# Editing a nanobody against a Robiginitomaculaceae transcriptional regulator

The target, a DNA-binding transcriptional regulator from Robiginitomaculaceae, or possibly one domain of it: MTDISLNELCDALSRIDETEAMRSVLIDLCTPAELRVLSERWRVAQMLAEGEKSYREISAETGVSTTTIGRVSRFLKDEPHGGYRLLLDARALETKI

The starting binder, a 123-residue nanobody: QVQLVETGGGLVQAGGSLRLSCVASGGTSDDFNLGWFRQAPGKERDFVAGILGSGGFKYYQDSVKGRFTISRDNAKNTVYLQMNSLKPEDTAVYYCKALKNDGGNPKTVYFVWGRGTLVTVSS

This is the structural model for those sequences.
């Protein structure tokens, strides 16, 4: 996927600010397997951010390989994109306590 | 240790505007995600708006979208909440909150609350 094509997709998705609408768009864009993989990566990112569990423990609970968990961890902590951190920080900020 | 002080609250008629300020001392605003919450009489404290990091990502509770604008001035360590088209339902004590972003370790996650500023919107 070229950078131009990704930007056009991101522009379209960024207009969506309601969960049901986003769900509909993701279902149309993705196969069921792709949705499962995206959901798993997001769950892994949340578990890593909690800091309570090893990769092996997360793998045992989720069924996700330790290779995939390691990649999620690298993108959370080391890569410059900041996408997981943006989402995790927003959730943490919204906590009432 | 970071301290947060809110100012700008007061009494305003419905349809009016107020700007709240939250000054952070004892740290830089670049290190913190910042947000506004409000607590109406007899209700729980609810999220209103957030501004994340130096990237300027902003987001709002549905009930205030299009009426409220969050912004920050990093040189002054200050976060603002511009409140337009105010309604009686916006009456609450407004609180500033800072969250330290420390690389994803939940045991070292650091929150600071301000003491709040009262906003009263009369009909």

The site centers on a helical stretch of the target, R85 to E94, and the tail that follows. Binder L52, F57, Y59 and L99 rest against the helix, while N33, Y59, K97 and N101 supply hydrogen bonds. The binder's framework meets target E94, T95, K96 and D17, and its P106 reaches target A49. Numbering is sequential along each chain and follows no antibody scheme.

All structures and outcomes here are computed, and none is measured. Each candidate is made from, and compared with, the working design, which is the best one so far.

## Candidate 1: L52→Y

L52→Y is predicted to bind worse. In CDR2, the leucine nestles against target L86, D89 and A90, whereas the tyrosine variant cannot be placed reliably. A rigid aromatic ring probably fits this patch of helix less well than an aliphatic chain. L52 stays.

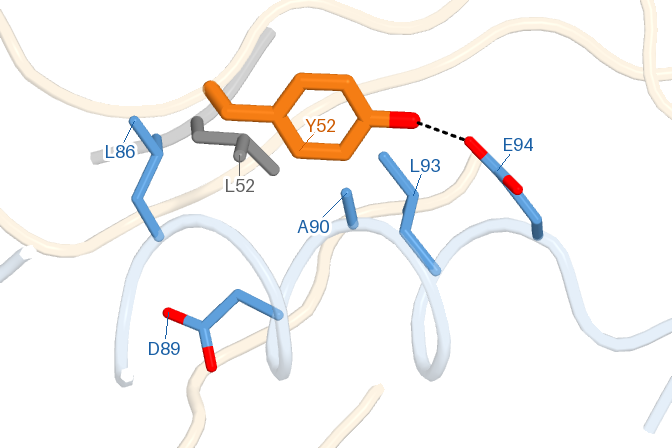
L52→Y near target L86, D89, A90, L93 and E94, with the old side chain gray, the new one orange and target residues blue. Here and below, any dashes link polar atoms that lie close in one sampled model; a bond that most other predictions lack is treated as absent in the text.

## Candidate 2: P106→G

P106→G is predicted to be neutral. The CDR3 proline leans on target A49, while glycine only grazes target A49 and R85. Binder K97 adds a hydrogen bond to the backbone of target A92. The ring appears dispensable here, but the edit is not adopted.

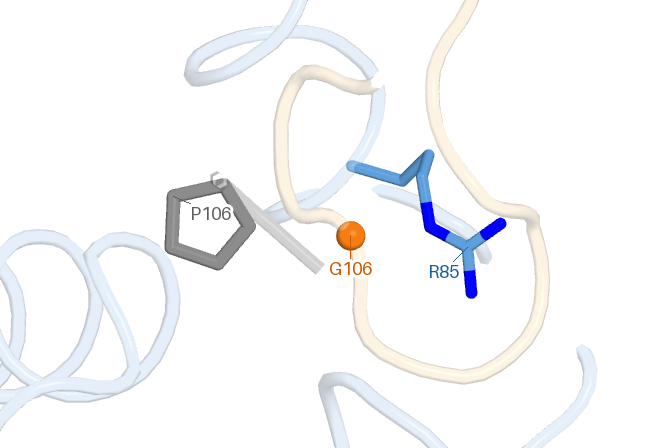
P106→G near target R85, with the old binder laid onto the new pose.

## Candidate 3: K97→Q/G103→W

K97→Q/G103→W underperforms in silico and is dropped. Both positions lie in CDR3, where K97 hydrogen-bonds to the backbone of target L93 and T95, and G103 skims target R85. The variant has no dependable binding geometry. Either the shorter, uncharged glutamine or the bulky tryptophan could be responsible.

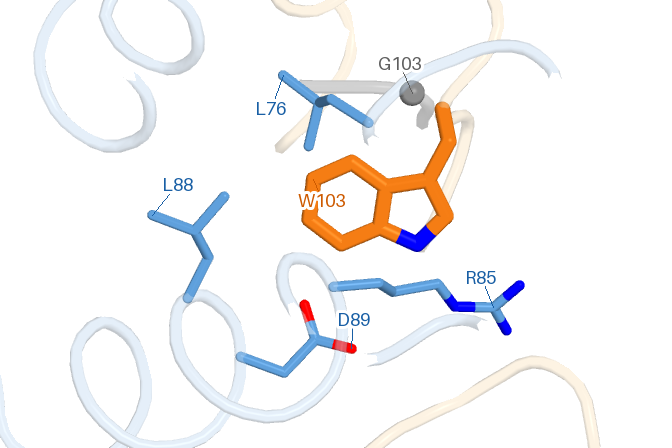
G103→W near target L76, R85, L88 and D89.

## Candidate 4: K97→M/K107→H

K97→M/K107→H is expected to hurt, so both lysines stay. Methionine approximates lysine's shape but lacks the amine that can bond to the target backbone. K107, also in CDR3, has no lasting contact to lose. That makes position 97 the likelier cause, although the variant's placement is too uncertain to confirm it.

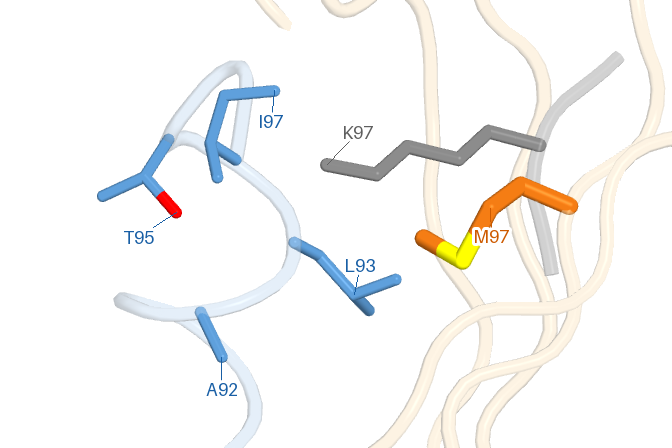
K97→M near target A92, L93, T95 and I97.

## Candidate 5: N101→W

N101→W is inferior by the score and is discarded. The CDR3 asparagine hydrogen-bonds to target R85 and D89, and with tryptophan no convincing complex emerges. A broad, mostly nonpolar ring is plausibly a poor partner for these charged residues.

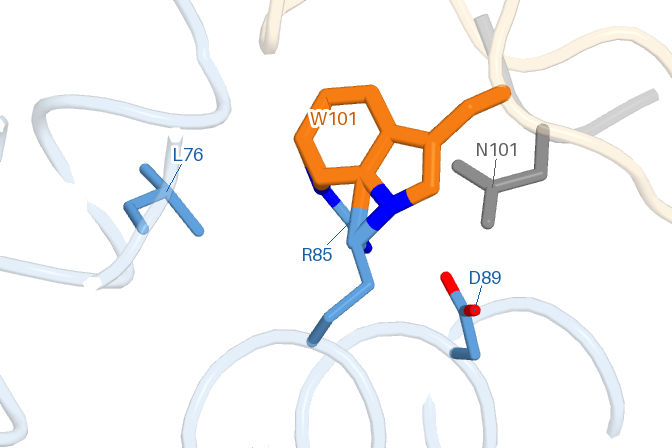
N101→W near target L76, R85 and D89.

## Candidate 6: K97→M/N101→E

K97→M/N101→E is predicted to be deleterious, leaving the working design unchanged. The pair removes the amine at the end of the target helix and introduces an acid where N101 bonds to target D89. Lost hydrogen bonds or charge repulsion could each contribute, but the model settles on no clear arrangement.

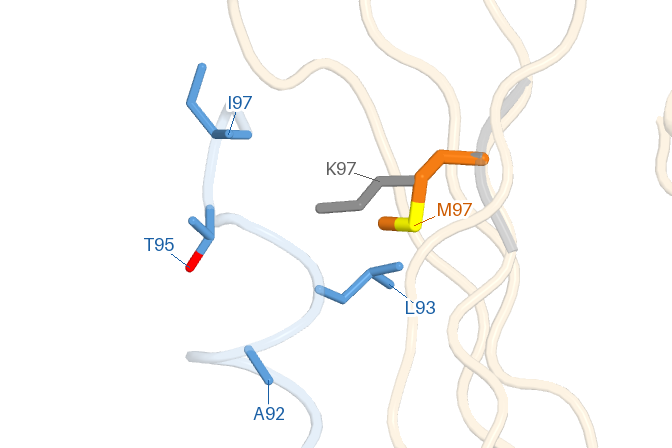
K97→M near target A92, L93, T95 and I97, with the variant laid onto the earlier design's pose.

## Candidate 7: L52→D/N101→V

With L52→D/N101→V, binding is predicted to be worse, and neither edit is kept. Aspartate brings a charge to the position facing target L86, A90 and the acidic D89. Valine's side chain cannot replace asparagine's hydrogen bonds to target R85 and D89. The pose is unresolved, and the two effects cannot be separated.

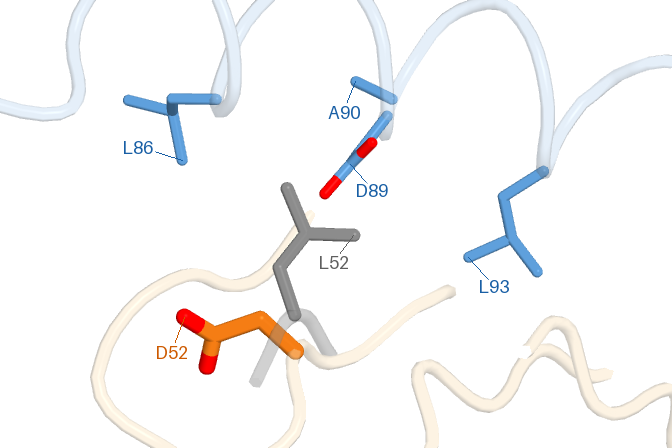
L52→D near target L86, D89, A90 and L93, with the variant laid onto the earlier design's pose.

## Candidate 8: L34→F/N101→R

L34→F/N101→R outperforms the starting design in silico and becomes the working design. In CDR1, phenylalanine brushes target L93, just as leucine does. Arginine trades asparagine's hydrogen bonds for glancing contact with target R85 and D89. A positive charge near that aspartate is chemically reasonable, but these contacts do not explain the gain or assign it to either edit.

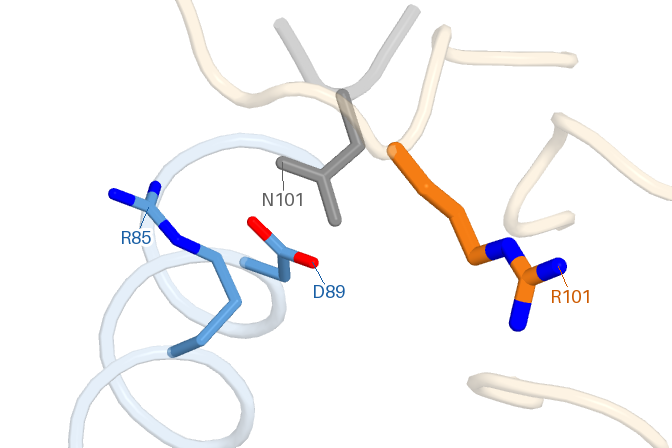
N101→R near target R85 and D89.

## Candidate 9: G103→E

G103→E is predicted to be beneficial and is carried forward. Glycine only skims target R85, whereas the new residue hydrogen-bonds to it through its backbone, as binder D102 now does too. Binder R101 gains a bond to the backbone of target L88, and binder L99 settles against target D89. Since the new bond at 103 comes from the main chain, glutamate may help by favoring a well-seated CDR3 conformation.

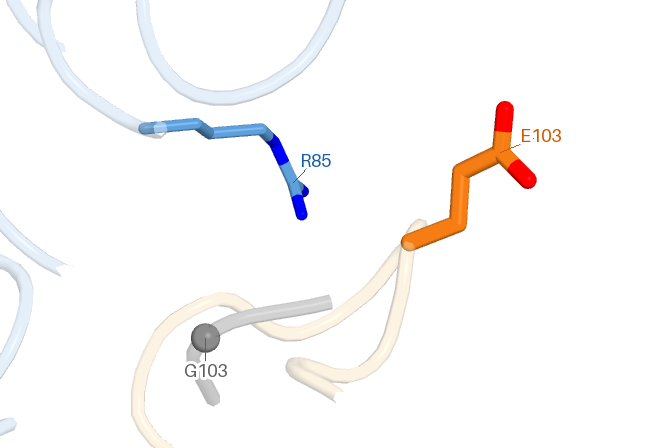
G103→E near target R85, with the old binder laid onto the new pose.

## Candidate 10: K97→L/R101→K

K97→L/R101→K is predicted to bind far worse and is rejected. In the working design, K97 bonds to the backbone of target A92, L93 and T95, while R101 forms a salt bridge with target D89 and bonds to the backbone of target L88. Leucine has no side-chain donor, and lysine keeps arginine's charge without its broad hydrogen-bonding head. Either loss might explain why no credible complex forms.

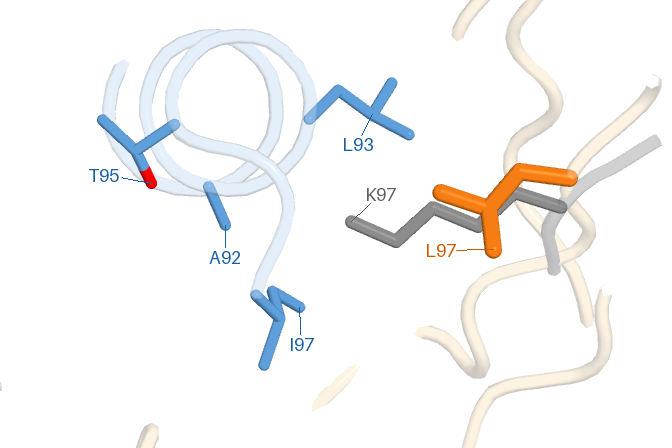
K97→L near target A92, L93, T95 and I97.

## Candidate 11: S54→I/L99→F

S54→I/L99→F underperforms by a wide margin in silico and is set aside. In CDR2, isoleucine grazes target G82, R85 and L86, where serine has no steady partner. In CDR3, phenylalanine covers target D89, A92 and L93, as leucine does.

Despite some new packing nearby, binder Y59 loses its bond to the backbone of target A90 and its contact with target E94. Binder K97 also loses its bond to target L93. Added bulk at either position may shift the binder along the helix.

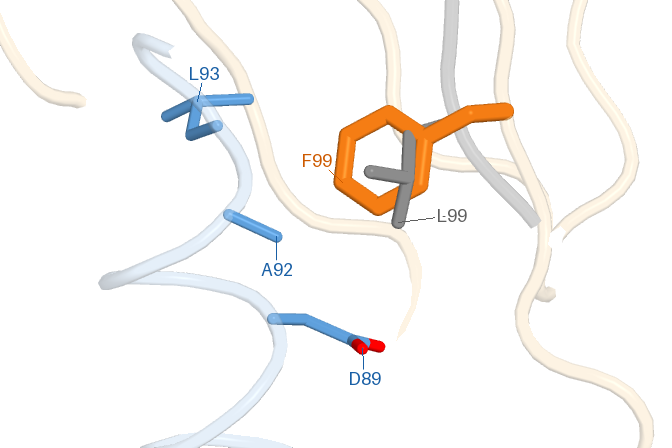
L99→F near target D89, A92 and L93.

## Candidate 12: L52→M/F111→V

L52→M/F111→V is superior by the score, and both edits join the working design. Methionine keeps leucine's current contacts with target L86 and A90 and adds target D89, perhaps because its flexible chain follows the helix surface. In CDR3, valine largely gives up phenylalanine's contact with target I97. Hydrogen bonds from binder K97 to target T95 and from binder W113 to target I97 also disappear, so the contacts explain the gain only in part.

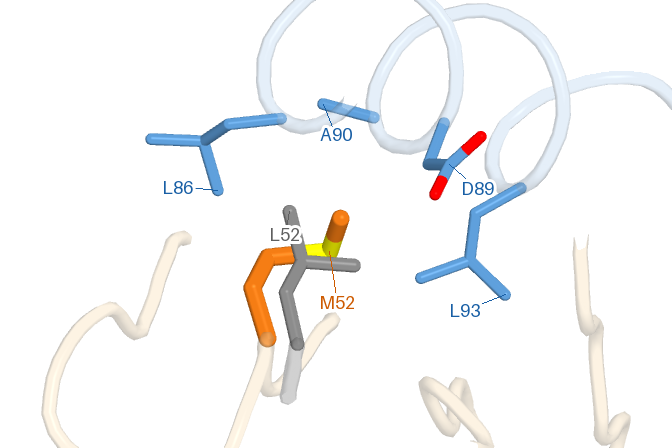
L52→M near target L86, D89, A90 and L93.

## Candidate 13: R101→F/D102→Y

R101→F/D102→Y is expected to hurt badly and goes no further. R101 lies against target R85 and pairs with target D89, while the backbone of its CDR3 neighbor D102 bonds to target R85. With two aromatics here, the binder cannot be positioned with any certainty. Phenylalanine cannot form the salt bridge, and tyrosine may also disturb the loop.

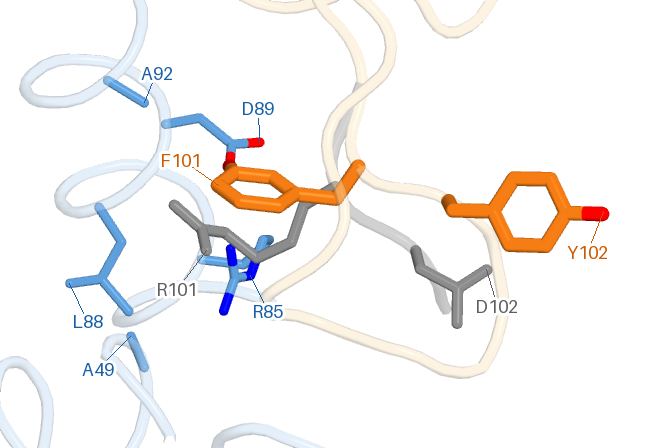
R101→F/D102→Y near target A49, R85, L88, D89 and A92.

## Candidate 14: S54→R/K107→A

S54→R/K107→A is predicted to bind better and becomes the working design. Position 54 has no steady contact before or after. K107, which by now rests on target G51, gives way to an alanine lightly touching target L48 through G51, and binder M52 gains contact with target L93. A smaller residue may let CDR3 settle more comfortably, but neither edit is tested alone.

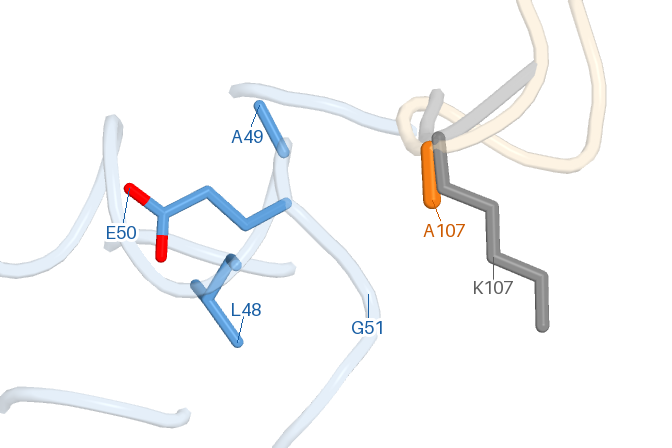
K107→A near target L48, A49, E50 and G51.

## Candidate 15: K58→I/G104→K

K58→I/G104→K makes no real difference in silico and is not retained. Position 58 in CDR2 stays clear of the target with either residue. In CDR3, glycine grazes target K77, and lysine grazes target K77 and R85. Both positions seem peripheral enough to tolerate a change of charge.

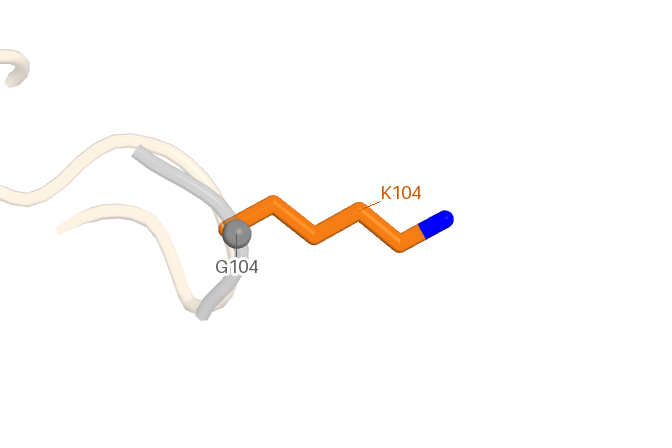
G104→K, with no target residue close enough to be drawn.

## Candidate 16: F34→M/G55→Y

F34→M/G55→Y is predicted to be strongly deleterious and is discarded. Locally little changes: position 34 still brushes target L93, and position 55 in CDR2 still lacks a steady partner. Elsewhere, binder M52 loses target L93, binder K65 its salt bridge with target D17, and binder R101 its bond to target L88. The effect may be indirect, through the shape of the binder's loops.

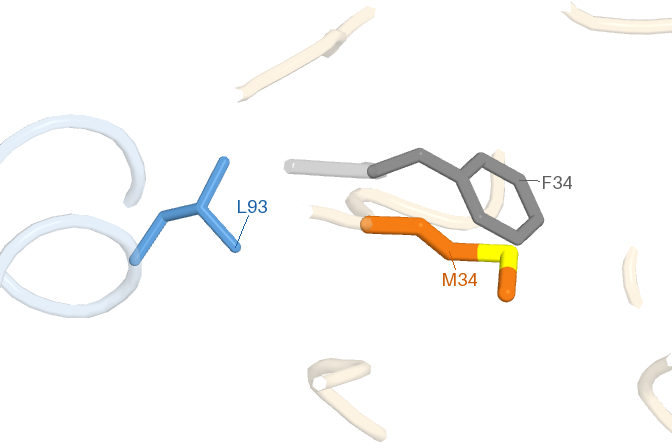
F34→M near target L93.

## Candidate 17: V109→I

V109→I is about equal by the score, so valine stays. This CDR3 position goes from no lasting contact to a faint one with target A92, and the backbone of binder R101 gains a bond to target R85. One extra carbon at the rim appears to matter little.

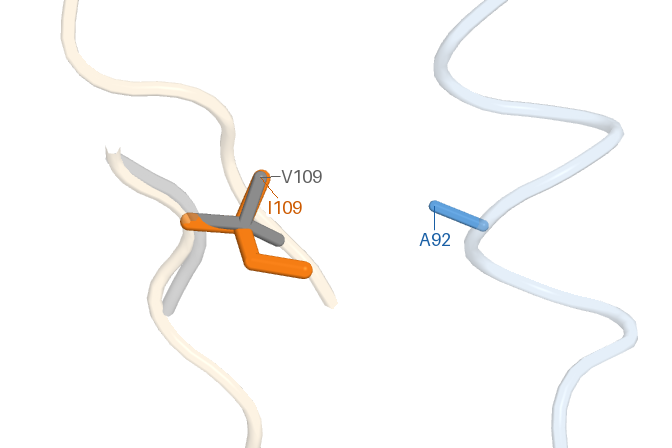
V109→I near target A92.

## Candidate 18: D30→S/G55→Y

D30→S/G55→Y is predicted to be neutral and is not adopted. Position 30 in CDR1 stays off the target, while Y55 gains a hydrogen bond to the backbone of target H81. Binder F57 loses contact with target L86, and the K65 salt bridge and the R101 bond to target L88 disappear, as in candidate 16.

Those last two losses are therefore not always costly. Tolerance of Y55 here points to F34→M as the likelier problem in candidate 16, though it does not prove it.

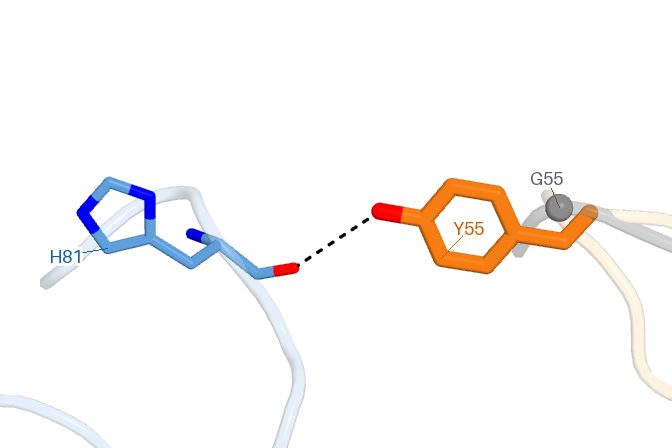
G55→Y near target H81.

## Candidate 19: Y59→E/R101→G

Y59→E/R101→G is predicted to bind much worse and is rejected. The CDR2 tyrosine lies across target A90 and E94 and bonds to the backbone of A90, whereas glutamate puts a like charge beside target E94. Glycine replaces arginine's salt bridge and other contacts with a backbone bond to target D89. Target R85 gains a bond from binder P106 but loses one from binder D102. Repulsion and the missing salt bridge could both contribute.

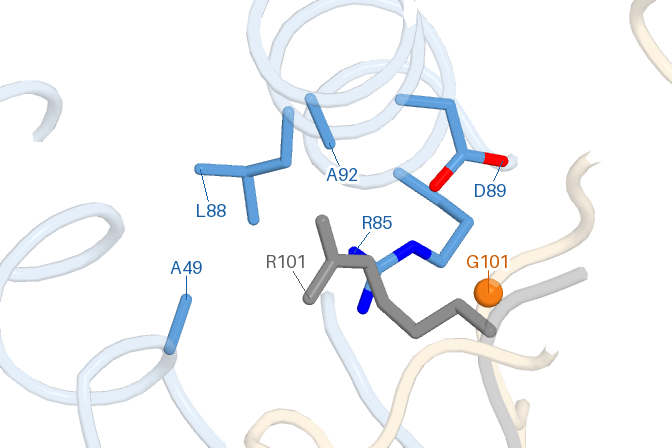
R101→G near target A49, R85, L88, D89 and A92.

## The final design

The best design overall is candidate 14, which carries L34→F/L52→M/S54→R/N101→R/G103→E/K107→A/F111→V. It is predicted to bind far better than the starting nanobody, with moderate confidence in the modelled interface.

Its sequence: QVQLVETGGGLVQAGGSLRLSCVASGGTSDDFNFGWFRQAPGKERDFVAGIMGRGGFKYYQDSVKGRFTISRDNAKNTVYLQMNSLKPEDTAVYYCKALKRDEGNPATVYVVWGRGTLVTVSS

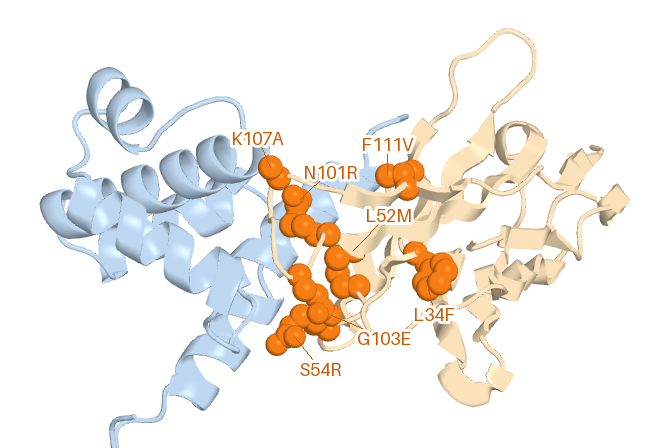
The whole final complex, with the target pale blue, the binder pale orange and side chains that differ from the start shown as orange spheres.

## What this target wants from a binder

The predictions favor a flexible, nonpolar side chain at binder position 52, against target L86, D89, A90 and L93. Methionine or leucine serves, while tyrosine does not. Binder F57, Y59 and L99 complete the cover over the helix, with Y59 also bonding to the target backbone.

At the charged end of the site, they favor arginine at binder 101, paired with target D89, and glutamate at 103, with the backbones of 102 and 103 bonded to target R85. At the other end, they favor lysine at binder 97, bonded to the backbone of target A92, L93, T95 and I97. Every candidate replacing that lysine fares worse, although each carries a second edit. Binder F37, F47 and W113 cradle the target's end, and binder E44 forms a salt bridge with target K96.

The predictions disfavor aromatics at binder 101. More tentatively, because the edits come in pairs, they disfavor acids facing target D89 or E94, extra bulk at binder 99 and replacement of binder F34. Binder positions 30, 58, 104, 106 and 109 tolerate the changes tried, with no expected gain in binding.